# Fitting a helical minibinder to UPF0235 protein HYPDE_39368

How do you grip a surface where arginines, acidic groups, exposed backbone and hydrophobic side chains lie close together? Every polar group a binder covers gives up water and needs something in return. That is the problem posed by this patch of strands and loops on UPF0235 protein HYPDE_39368, from Pseudomonadota. All structures and binding effects here are computed, not measured in a laboratory.

The target: MSDVRDGAFPERKPWRHGAACVIAHFRLTPKSSKDAVEGVTSTSDGPAFQARVRAVPEHGAANEALEELVARWLNLPKRSVSLASGGKSRLKALRIAGEPEALDRLLQMKINEFQR

Our starting binder, 75 residues long: SYVARADRRVDRLQARLRRQVTRRGVRELRRLAREIRRAARERGDLTEDERAMLRYRAAESRLYARIGAELLAAQ

The binder docks mainly through helices 1 and 3. We compare each variant with the best design so far, which we call the reference.

## D11->N + Q14->T + R57->M

Binder D11 forms salt bridges with target R12 and R16, binder Q14 has no steady contact, and binder R57 lies against target R16, like charge beside like. Together, the mutations are predicted to be beneficial, and this variant becomes the reference.

N11 hydrogen-bonds to target R12 and packs against D45, while T14 and M57 only brush the target. Relief of charge repulsion may help, but we cannot separate the mutations' effects.

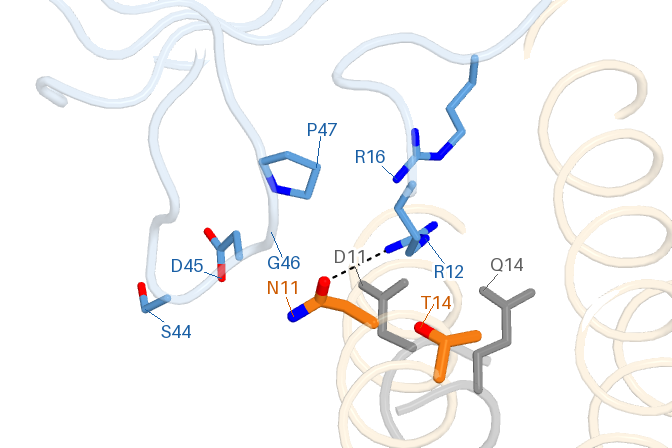
Binder D11->N + Q14->T near target R12, R16 and D45, with old side chains gray, new ones orange and target residues blue. Each close-up shows one of several predicted models, with close polar atoms joined by dashes; the text goes by what most predictions agree on, which may be fewer bonds.

## Y64->F

Binder Y64 rests on target F9, P10 and R12, and hydrogen-bonds to the P10 backbone. Removing its hydroxyl is predicted to be neutral, so the reference stands. Phenylalanine keeps the packing, suggesting that the ring matters more than the hydrogen bond.

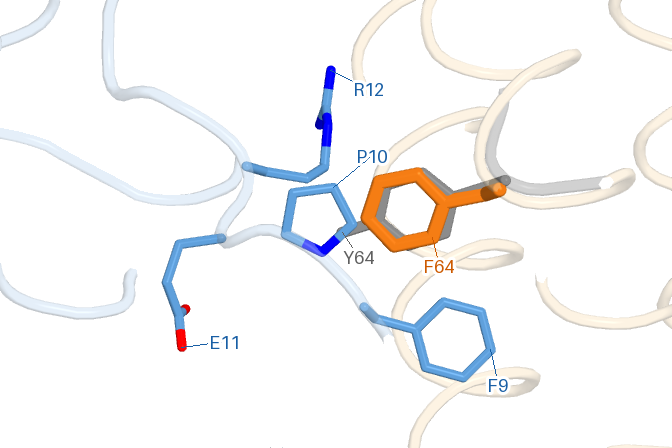
Binder Y64->F beside target F9, P10 and R12.

## N11->Q

Binder N11 engages target R12 and D45. Lengthening it is predicted to be deleterious. Glutamine hydrogen-bonds to the backbone of target D45 and G46 in place of R12, and binder D7 loses its salt bridge to that arginine. The shorter amide probably suits this polar network better.

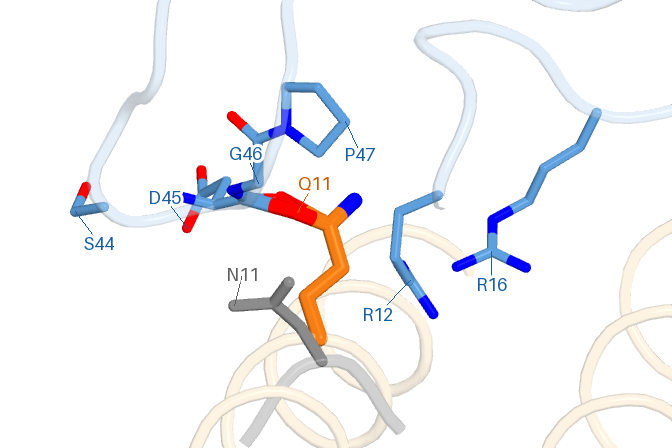
Binder N11->Q near target R12, D45 and G46.

## M53->Q

Binder M53 packs against target R16 and I23, with a backbone hydrogen bond to H17. Glutamine here is predicted to be beneficial, giving us a new reference. It retains the packing and hydrogen-bonds to target R16. Its amide likely offers the arginine a polar partner that methionine could not.

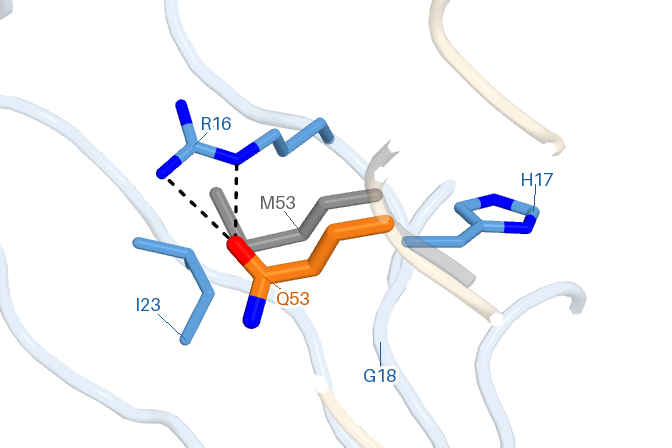
Binder M53->Q with target R16, H17 and I23.

## Q53->E

Now we turn that amide, bonded to target R16, into a carboxylate. The change is predicted to be deleterious, even though E53 forms a salt bridge with R16. Perhaps stripping water from a charge beside hydrophobic target I23 costs more than the bridge repays.

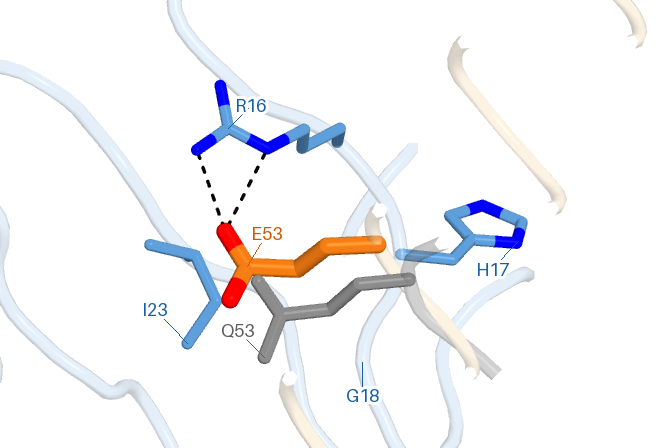
Binder Q53->E with target R16 and I23.

## A52->Y

Binder A52 sits against target G18 and A19. Tyrosine is predicted to be strongly deleterious. It reaches target H17 as well, but neighbouring binder Q53 stops packing on R16. The ring may be too bulky for so close an approach.

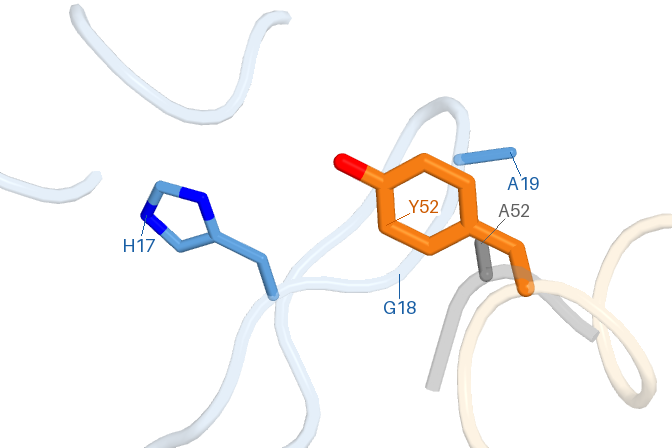
Binder A52->Y against target H17, G18 and A19.

## D49->Q

Binder D49 hydrogen-bonds to the backbone of target A19. For glutamine, the predicted effect is strongly deleterious. It still bonds to that backbone and packs on target G18 and A19, so local contacts explain little. Charge may matter: in the starting design, this aspartate also pairs with target R95.

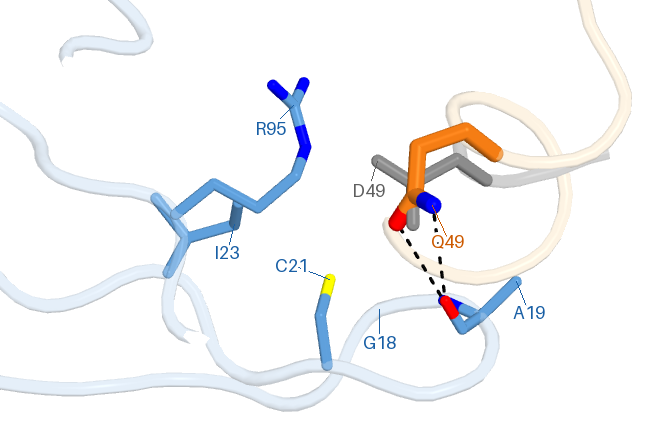
Binder D49->Q near target G18, A19 and R95.

## D49->M

Next, methionine replaces the same aspartate at the target's A19 backbone. This is predicted to be severely deleterious, and no reliable binding pose emerges. With no contacts to read, we can only infer from both replacements that the position prefers a short, acidic side chain.

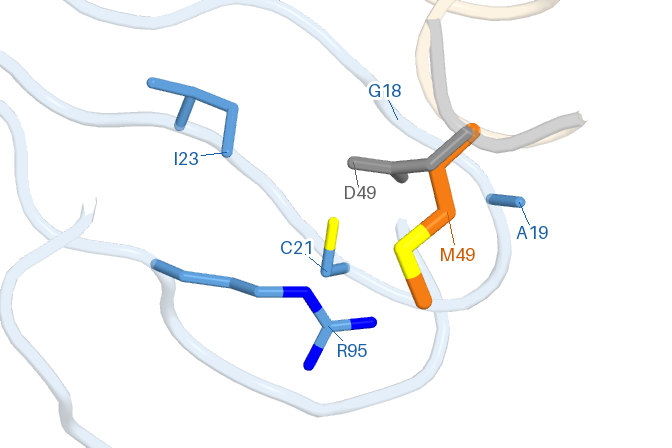
Binder D49->M laid onto the earlier design's pose, near target A19 and R95.

## E48->W

Binder E48 only grazes target A19. Tryptophan is predicted to be highly deleterious. It does pack on A19, but farther away, binder D7 and V10 lose their contacts with target R12. A large ring at this edge may disturb how the whole binder sits.

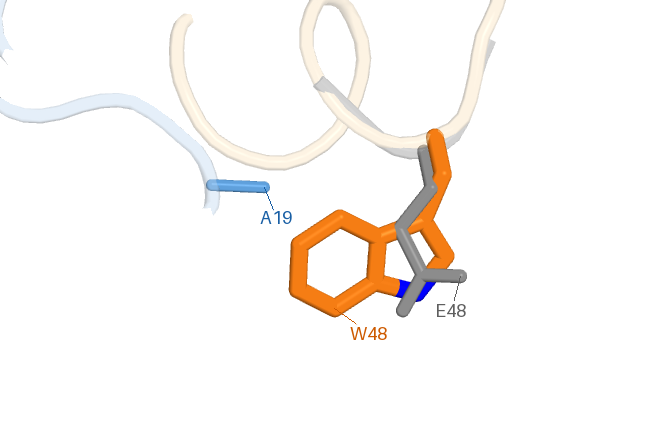
Binder E48->W beside target A19.

## R8->H + R18->Y + D49->S

Binder R8 packs against target D45. Binder R18 rests on target F9, pairs with E11 and hydrogen-bonds to the backbone of D6, F9 and P10, while binder D49 holds the target's A19 backbone.

The combination is predicted to be strongly deleterious, leaving no trustworthy pose. The earlier D49 replacements make that position a suspect, but any of these mutations could contribute.

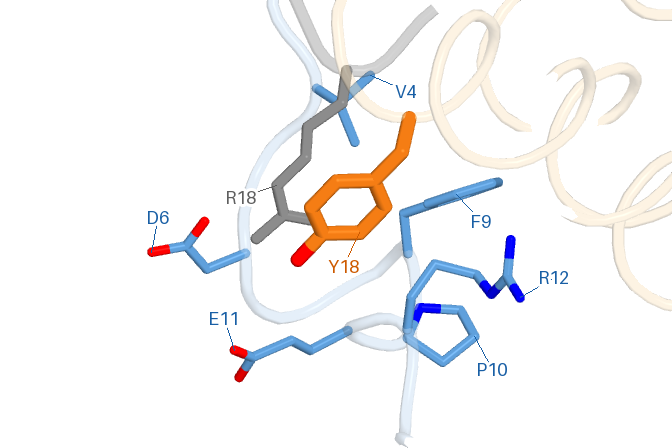
Binder R18->Y near target D6, F9, P10 and E11.

## A52->L

We return to binder A52, tucked against target G18 and A19. Leucine is predicted to be strongly deleterious. Despite its size, it makes only glancing contact with A19. Taken with tyrosine, this suggests room for little more than a methyl group.

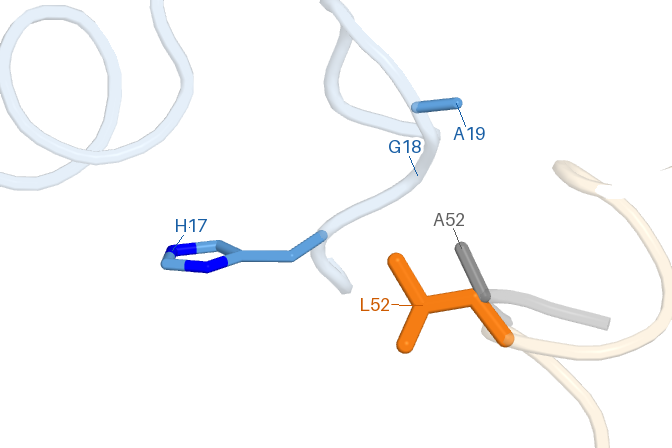
Binder A52->L near target G18 and A19.

## V10->Y

Binder V10 packs against target R12. A strongly deleterious effect is predicted for tyrosine. The ring finds no lasting contact, and binder E60 and Y64 lose interactions with R12. Compact valine probably helps hold that arginine where its other partners can reach it.

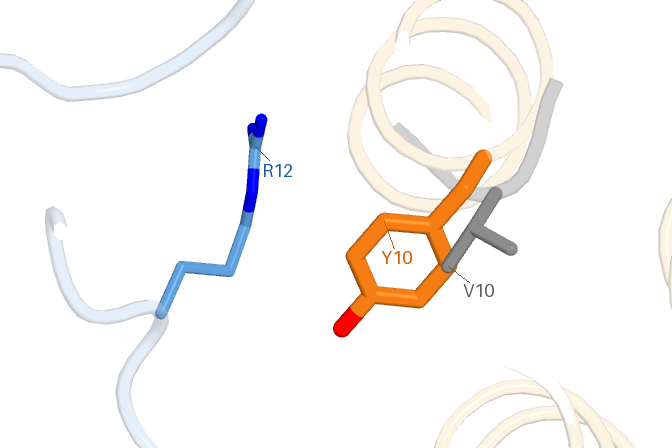
Binder V10->Y beside target R12.

## Y56->L

Binder Y56 lies across target R16 and H17. Swapping in leucine is predicted to be highly deleterious. The binder shifts, and L56 settles on target G18 instead. A broad aromatic face likely covers this strand in a way that a branched side chain cannot.

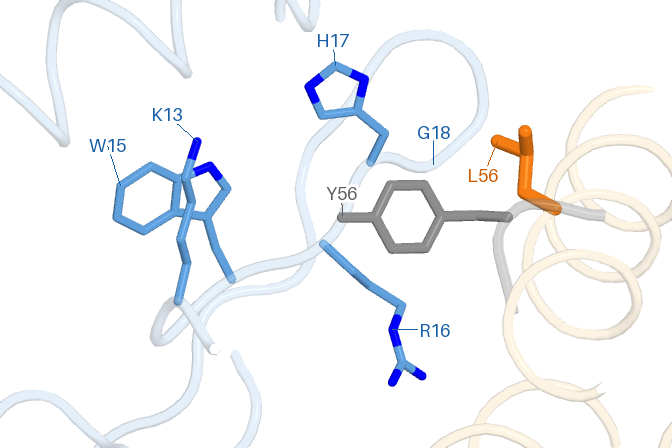
Binder Y56->L with target R16, H17 and G18.

## E60->Y

Binder E60 packs against target R12 and forms a salt bridge with it. Here tyrosine is predicted to be strongly deleterious. It scarcely reaches target E11 and R12, and binder D7 and V10 also let go of R12. The carboxylate appears to help anchor that arginine.

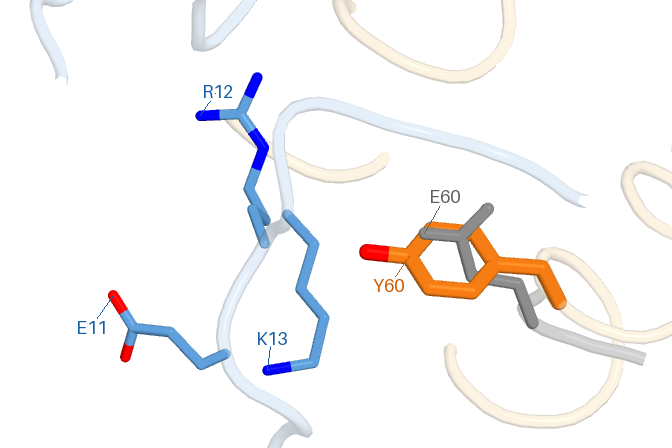
Binder E60->Y near target E11 and R12.

## L63->E

Binder L63 makes marginal contact with target P10. Glutamate is predicted to be beneficial, and we adopt this variant as the reference.

E63 packs against target M1, while binder N11 regains a hydrogen bond to target R12 and adds one to the D45 backbone. A polar residue may suit this rim better than an underused leucine, though E63 shows no salt bridge to explain the gain.

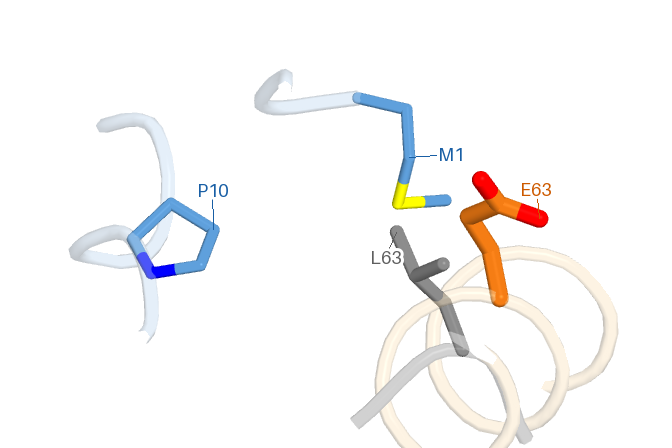
Binder L63->E with target M1 and P10.

## E50->D + A59->R + Y64->F

Binder E50 and A59 have no steady target contacts. Binder Y64 now packs on target M1, F9, P10 and R12 and hydrogen-bonds to the E11 backbone. This set is predicted to be deleterious.

D50 stays clear of the target, R59 skims target H17, and F64 loses both M1 and the hydrogen bond. Y64->F alone was predicted neutral, but on an earlier reference, so we cannot single out a cause.

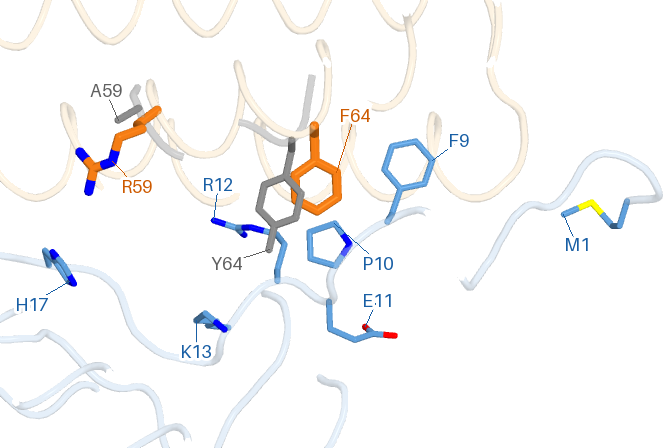
Binder Y64->F + A59->R near target M1, F9, P10, R12 and H17.

## D7->S

Binder D7 forms salt bridges with target R12 and R16. Serine is predicted to be deleterious. It hydrogen-bonds to target R16 and the D45 backbone, but these neutral bonds apparently cannot replace a charge shared between arginines.

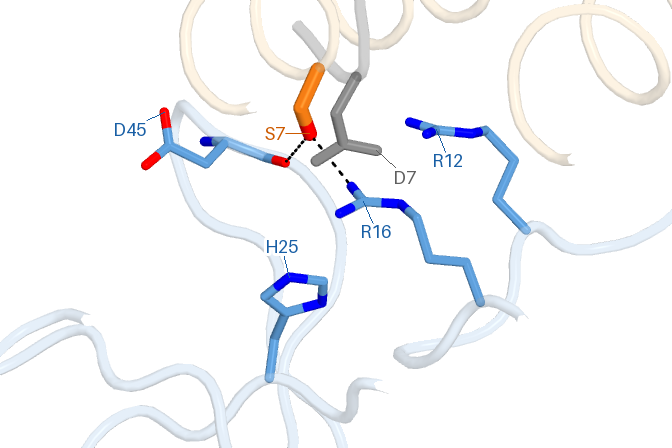
Binder D7->S with target R12, R16 and D45.

## What this target wants

The best design carries D11->N + Q14->T + R57->M + M53->Q + L63->E, and is predicted to bind far better than the starting design.

Its sequence: SYVARADRRVNRLTARLRRQVTRRGVRELRRLAREIRRAARERGDLTEDERAQLRYMAAESREYARIGAELLAAQ

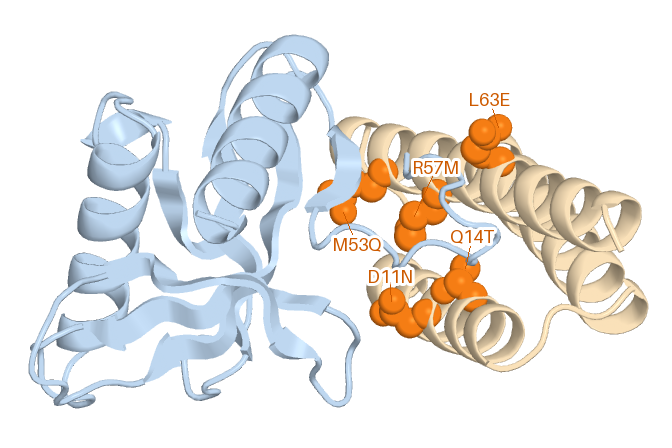
The final complex, with the target pale blue, the binder pale orange and side chains that differ from the start as orange spheres.

The predictions favor a binder organized around the target's R12 and R16. On the binder, that means acids at 7 and 60, compact valine at 10, a short amide at 11, a neutral amide at 53 and an aromatic ring at 56. Against the target's G18 and A19, they favor alanine at binder position 52 and aspartate at 49. At the rim, glutamate at 63 is preferred to leucine.

Target F9 and its neighbours are covered by binder L17, R18, V21, Y64, I67 and L71. Only position 64 was varied alone, and there the ring seems to matter more than the hydroxyl.

The predictions argue against bulk at binder positions 10, 48 and 52, against removing the acids at 7, 49 and 60, and against adding one at 53. Judge each new contact by what happens to the rest of the interface, since even an extra salt bridge can come with weaker predicted binding.